Side-chain edits in a nanobody against oomycete POP5

A helical glutamate, pressed against the nanobody's CDR2 in the starting model, marked the site on the ribonuclease P/MRP protein subunit POP5 from Oomycota. All structures and binding effects described here came from computation, not experiment.

Target sequence: MVRLKTRYLVVEATGSRKLAVKKEDILALIRESITKSYGDFGSGLSQYAFQVLYYNMKTRLAVIRCAREMCKMVETSLVFVTYVHNQDVSLRVARVCGKSSSVAYTQALL

Starting nanobody: EVQLQESGGGLVQAGGSLRLSCAASGRTDSLRAMGWFRQAPGKEREFVAEILLLVGYPYYADSVKGRFTISRDNAKNTVYLQMNSLKPEDTAVYYCAAASYGKNRYGYWGQGTQVTVSS

This is the structural model for those sequences.
Amino acid sequence: MVRLKTRYLVVEATGSRKLAVKKEDILALIRESITKSYGDFGSGLSQYAFQVLYYNMKTRLAVIRCAREMCKMVETSLVFVTYVHNQDVSLRVARVCGKSSSVAYTQALL
Amino acid sequence: EVQLQESGGGLVQAGGSLRLSCAASGRTDSLRAMGWFRQAPGKEREFVAEILLLVGYPYYADSVKGRFTISRDNAKNTVYLQMNSLKPEDTAVYYCAAASYGKNRYGYWGQGTQVTVSS
């Protein structure tokens, strides 16, 4: 996979109004979900296939960059994330952006 | 079913250290997370720390960050809580807890171990 096309997943976190989540928490939960679902193969790929770029606590939106080939695995793994730090959470993809022409939208989430 | 056994509690002077252990037995392959809660006399039980068992990712209450470290030993199905720079306000019964995949709440609890920090 020498030249991967990238995707940007805009992910909405919903939960209690005191939901306290950092981008590192989101990364760990997604890696856990992938490892649970796909075993050793998914675990190895998950370290290189996506990054959590940003999470805005006010909007509760995360931006996840992933390779095009890994995008479906990441999207599917979000469904199985239902809890963080003893709090209920739901993660869903609100938008998928494929090109740098979406930079203004992505930057608005910052 | 999962059984949890805490150990390592005791009496220690302020500024000292103590290490708690929690061994899980039974159907431990269903466990997603293990953690520690504590309850002081007259107070509500409060979260201290947790670790995701599959990926080893820890999370701490603000009151213990920088002083306490949670870790796991996968081969022994055991988690540890290293408590450093202990303060009298850390005095409590410490409970080990575990949560299964598909569950939002900790469903398994140990009997608790007393930690007393004297000034």

Numbering runs sequentially along each chain, without an antibody scheme. The glutamate, target E32, belonged to a helical surface stretching from E24 to K36, flanked by loop residues T82 to H85 and strand residue D88. Each mutant was made from the running best, initially the starting nanobody, and all edits refer to nanobody residues.

The first mutant combined L52P and Y57W in CDR2. L52 had rested on target E32, while Y57 lay against target E24, D25 and A28 and hydrogen-bonded to D25, including its backbone. The predicted interface was far worse than that of the running best. No reliable pose emerged, and either the constraining proline or the bulkier tryptophan could have been responsible.

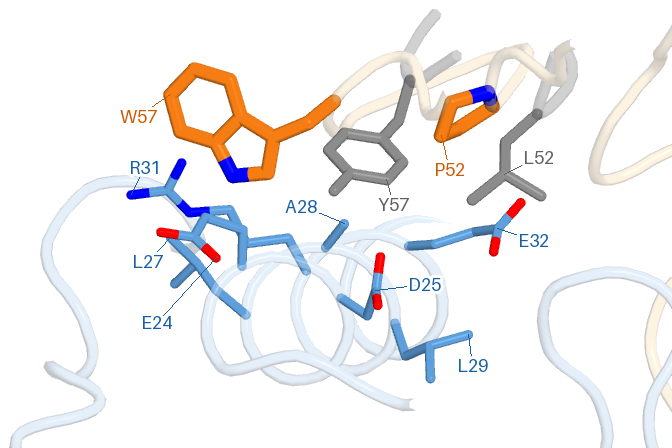
L52P and Y57W near target D25, A28 and E32, with old side chains gray, new ones orange and target residues blue. Throughout, dashed lines are the polar contacts of just the one model drawn; some don't hold up in repeat predictions, and the text doesn't count them.

A33S altered a CDR1 residue that grazed target Y83, and Y106D a CDR3 residue that lay on target N86. Predicted affinity was maintained, and the running best stood. S33 still grazed Y83, D106 made no lasting contact, and nanobody F37 met N86 instead. The ring of Y106 therefore seemed dispensable.

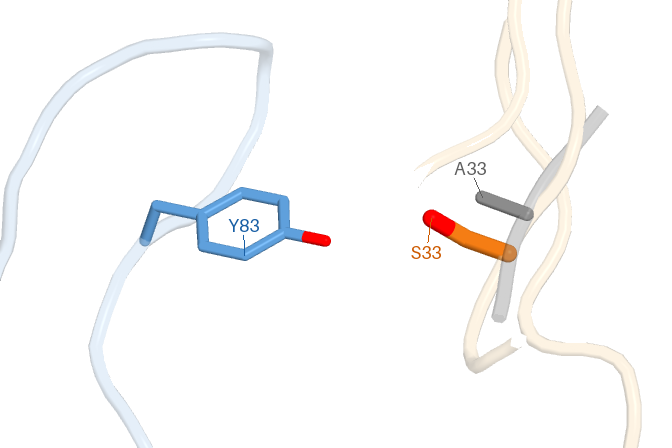
A33S beside target Y83.

L52Y and Y57L exchanged the leucine on target E32 and the tyrosine bonded to target D25. Here the edits sharply lowered predicted binding. The mutant had no dependable pose; leucine cannot supply the bonds to D25, and tyrosine may have crowded position 52.

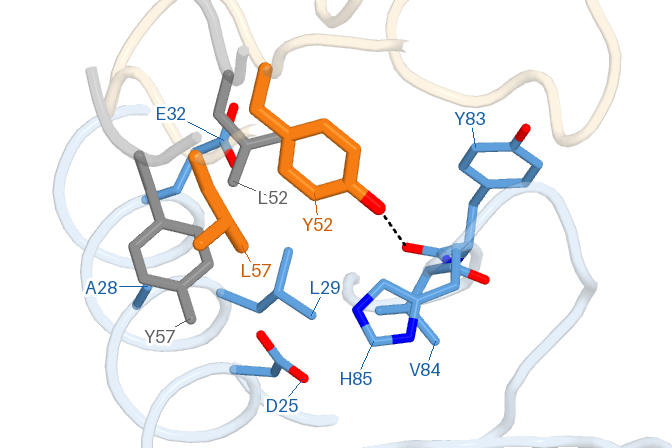
L52Y and Y57L with target D25, A28, E32 and Y83.

Y57F removed the hydroxyl facing target D25, while Y101H changed a CDR3 ring that lay on target K36. The modelled interface ranked far below that of the running best. No convincing placement was found, and the two contributions could not be separated from this mutant alone.

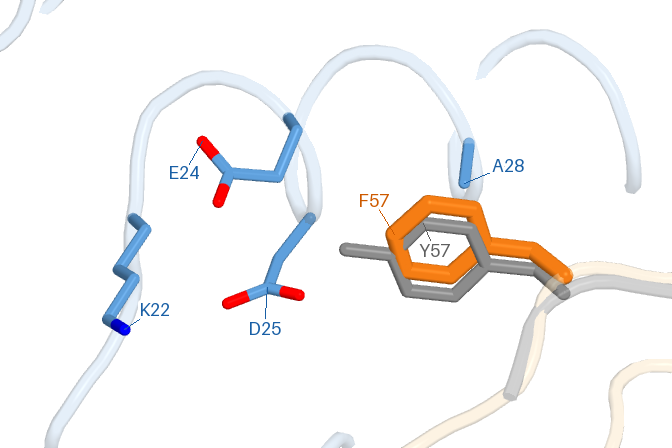
Y57F near target E24, D25 and A28.

Y57F was then made by itself, at the ring covering target E24, D25 and A28. Predicted affinity worsened greatly, again without a reliable pose. Because only the hydroxyl had been removed, its hydrogen bonding to D25 probably anchored this end of the interface.

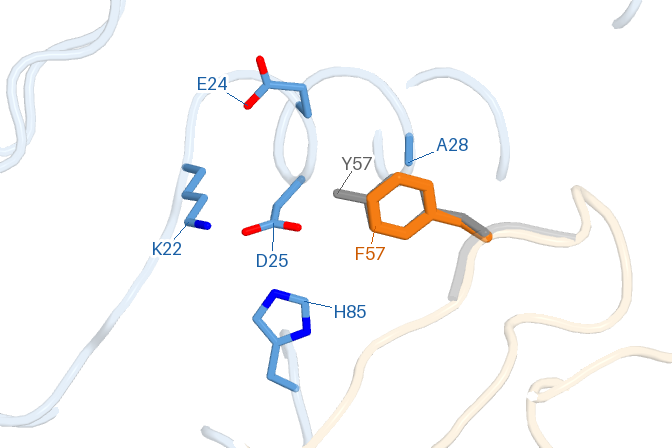
Y57F alone, with target D25, A28 and H85.

Y59L replaced a CDR2 ring on target H85, and N104Y a CDR3 amide that touched target Y83 and hydrogen-bonded to T82 and D88. Here the pair cut computed binding steeply. L59 still met H85, and Y104 lay against Y83 and D88 without either hydrogen bond. Losing those bonds was a plausible cause, although the smaller side chain at 59 may have contributed.

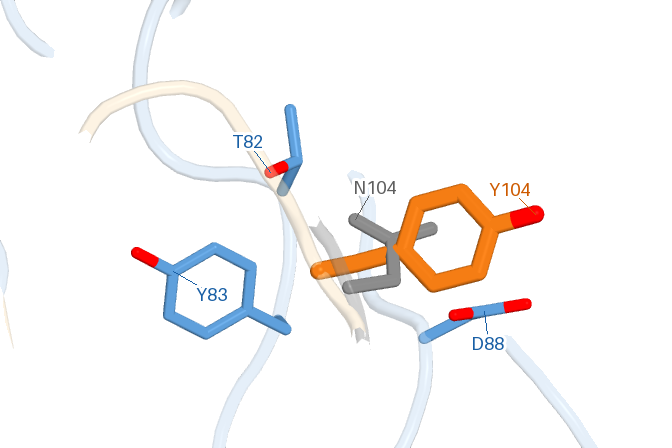
N104Y beside target T82, Y83 and D88.

E50T and V55G shortened two CDR2 side chains, the first brushing target H85 and N86 and the second resting on target E32. The predicted interface was much poorer than that of the running best. No trustworthy pose remained to explain this, though glycine offers no side-chain packing and may have loosened the loop.

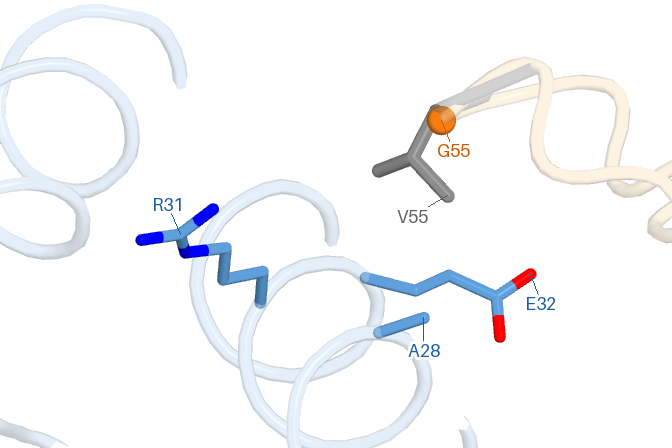
V55G laid onto the earlier design's pose, near target A28, R31 and E32.

R32P changed the CDR1 arginine that touched and hydrogen-bonded to target Y83, and Y57H changed the partner of target D25. Expected affinity worsened. P32 lost Y83 and only skimmed target E32, whereas H57 kept a hydrogen bond to D25 and contact with target A28. That bond may explain why the drop was smaller than with Y57F.

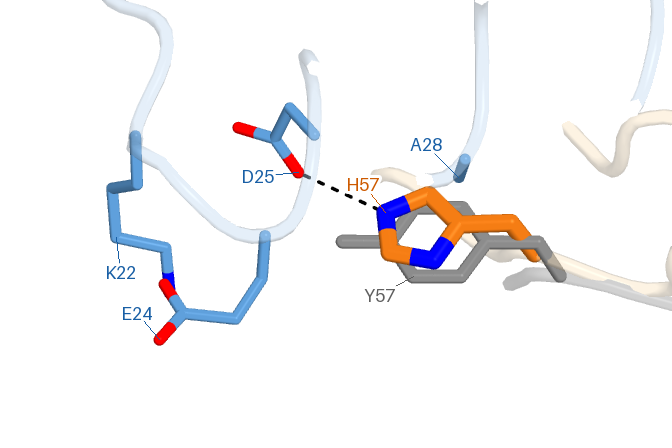
Y57H with target E24, D25 and A28.

Y57R and N104F replaced the hydrogen-bonding partners of target D25 and of target T82 and D88, respectively. Here predicted binding fell heavily, and no pose was dependable. Phenylalanine cannot reproduce the amide's bonds, and arginine, despite a charge complementary to D25, may have been a poor substitute for a flat ring.

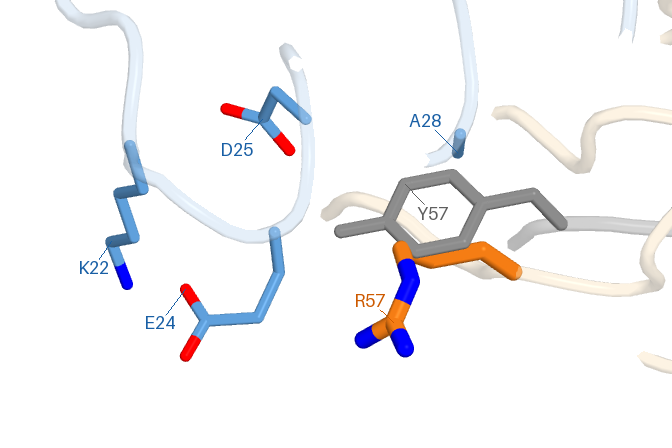
Y57R near target K22, E24, D25 and A28.

E50Y enlarged the residue at the edge of target H85 and N86, while L54Q made polar a CDR2 leucine lying across target E32, T35 and K36. The computed interface was far worse than that of the running best. With no credible pose, crowding at 50 and lost nonpolar packing at 54 both remained possible.

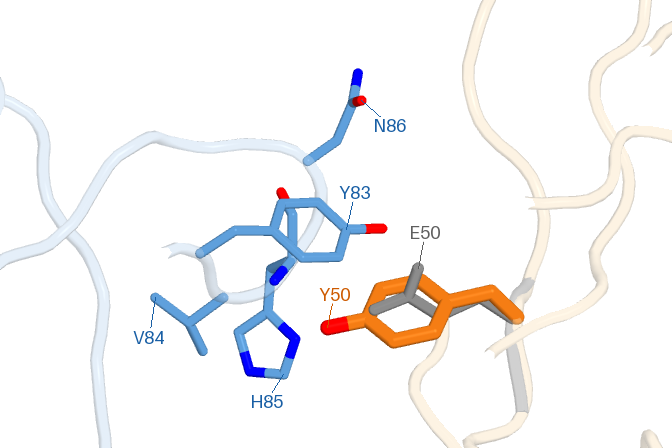
E50Y laid onto the earlier design's pose, beside target Y83, H85 and N86.

L54Y and Y101L swapped the leucine and tyrosine that both touched target K36. Predicted affinity declined. Y54 kept the leucine's contacts and added hydrogen bonds to K36 and, through its backbone, to target E32, while L101 touched target K36 and F80. These contacts did not explain the loss.

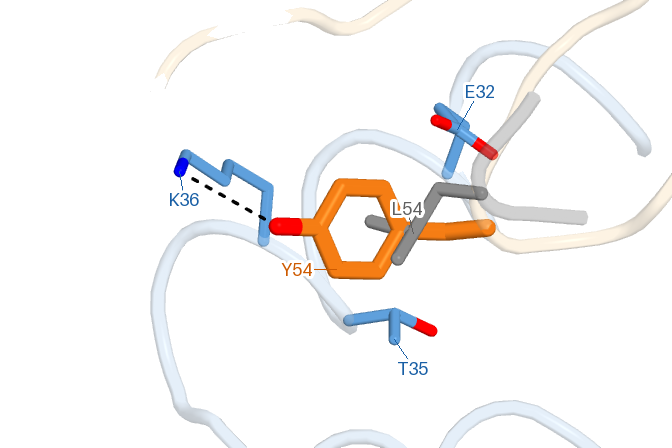
L54Y against target E32, T35 and K36.

V55I lengthened the valine on target E32, and R105G removed a CDR3 side chain that scarcely reached target N86. Here the edits raised predicted binding, and both entered the running best. I55 reached target A28 as well as E32, and G105 had no stable contact. Nanobody R32 gained a salt bridge to E32 and a hydrogen bond to the target Y83 backbone. Added packing or a more flexible CDR3 may have helped, but neither edit was isolated.

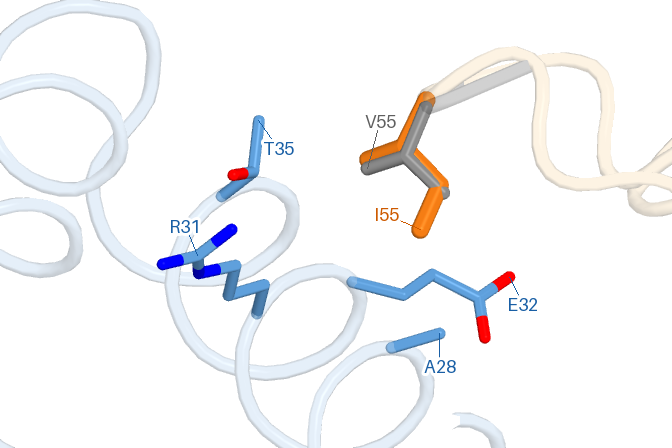
V55I with target A28, R31, E32 and T35.

S100R changed a CDR3 serine with no persistent target contact. The predicted interface was about equal to that of the running best, and the edit was not kept. The arginine also found no partner, suggesting that this position lay outside the interface.

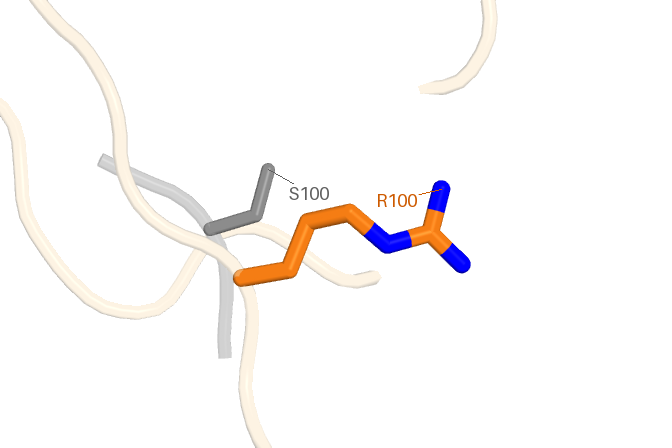
S100R, with no target residue close enough to be drawn.

Y101W enlarged the ring that lay on target K36 and, in the running best, hydrogen-bonded to target E32. Predicted affinity improved, and the edit was carried forward. W101 lost the hydrogen bond but packed against both residues. The broad indole probably covered the nonpolar stems of these charged side chains more effectively.

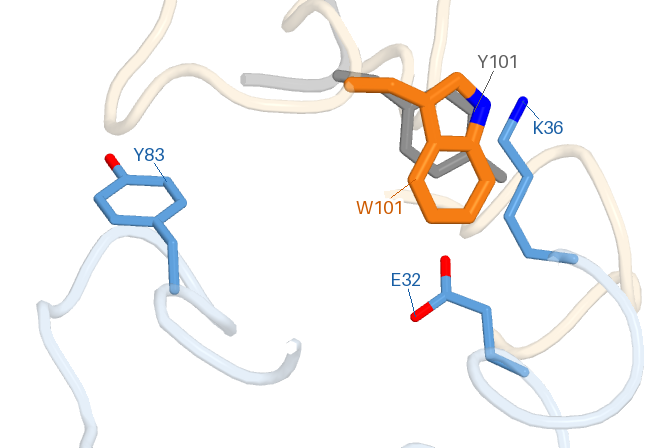
Y101W near target E32, K36 and Y83.

I55V restored valine where isoleucine touched target A28 and E32, and N104R replaced the amide bonded to target T82 and D88. Here computed binding rose, and this mutant became the running best. V55 met target R31 and E32, while R104 lay on target Y83 and formed a salt bridge with D88. Nanobody K65 also no longer sat near the like charge of target K22. The salt bridge was an attractive explanation, although N104R was never tested alone.

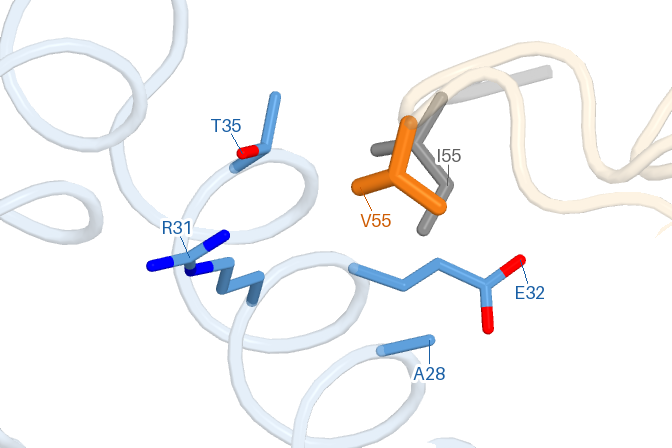
I55V beside target A28, R31, E32 and T35.

R32N replaced the arginine linked to target E32 and the Y83 backbone, and W101N the indole on target E32 and K36. The modelled interface was far worse than that of the running best. N32 merely touched E32, N101 met only K36, and the pose shifted, costing contacts with target H85 and D25. The short amides presumably replaced neither the charge nor the broad surface.

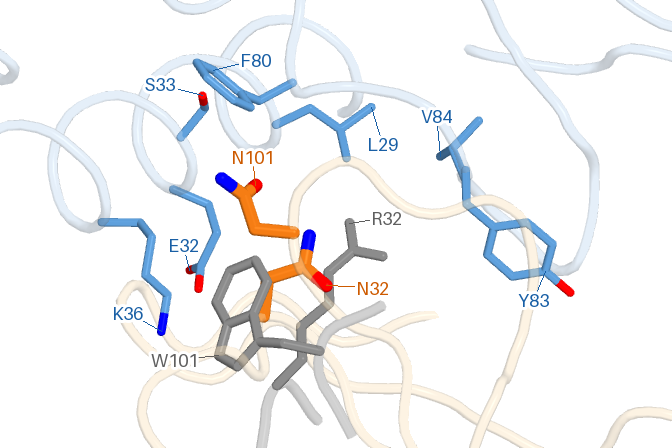
R32N and W101N with target E32, K36 and Y83.

L54K put a charge in place of the leucine spanning target E32, T35 and K36. Predicted affinity worsened greatly. K54 touched the same residues and gained a backbone hydrogen bond to E32, but the salt bridge from nanobody R32 to E32 disappeared. Since the mutants with glutamine or tyrosine had also fared poorly, this patch probably preferred a compact nonpolar side chain; the positive charge of K36 may have further disfavored lysine.

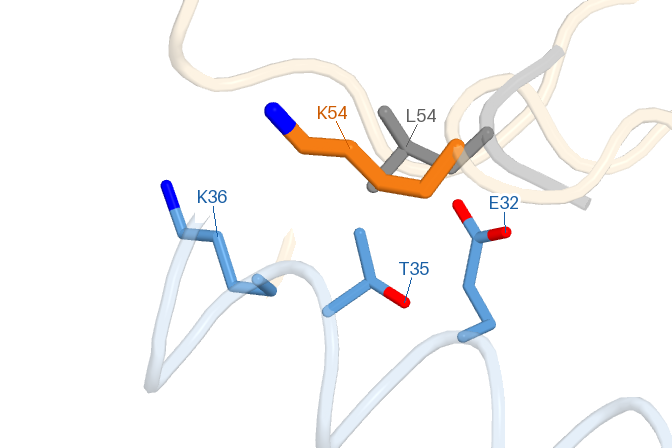
L54K against target E32, T35 and K36.

The best design overall carried Y101W, N104R and R105G, with valine restored at 55. Its interface was confidently modelled, and its predicted binding was far better than that of the start.

Final nanobody: EVQLQESGGGLVQAGGSLRLSCAASGRTDSLRAMGWFRQAPGKEREFVAEILLLVGYPYYADSVKGRFTISRDNAKNTVYLQMNSLKPEDTAVYYCAAASWGKRGYGYWGQGTQVTVSS

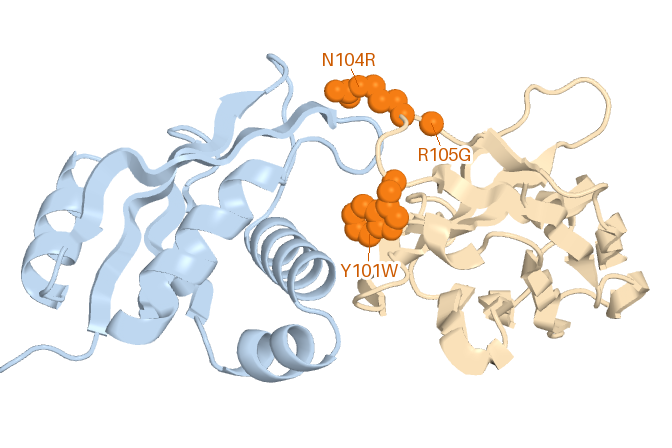
The final complex, with the target pale blue, the nanobody pale orange and side chains that differ from the start as orange spheres.

The predictions favored a binder that covered the target helix with nonpolar surface while satisfying its acidic residues. The clearest preferences were tyrosine at 57 to hydrogen-bond to target D25, leucine at 54 across target E32, T35 and K36, and tryptophan at 101 over E32 and K36. With less direct evidence, they favored arginines at 32 and 104 to pair with target E32 and D88 and engage Y83, and valine or isoleucine at 55. Nanobody F47, E50 and Y59 completed the interface around target H85, whereas positions 100 and 106 appeared tolerant. The edits most clearly to be avoided were removing the hydroxyl at 57 and placing lysine at 54. Aromatic rings at 104, short side chains at 32 and replacements at 50 or 52 were also disfavored, though only ever alongside other edits.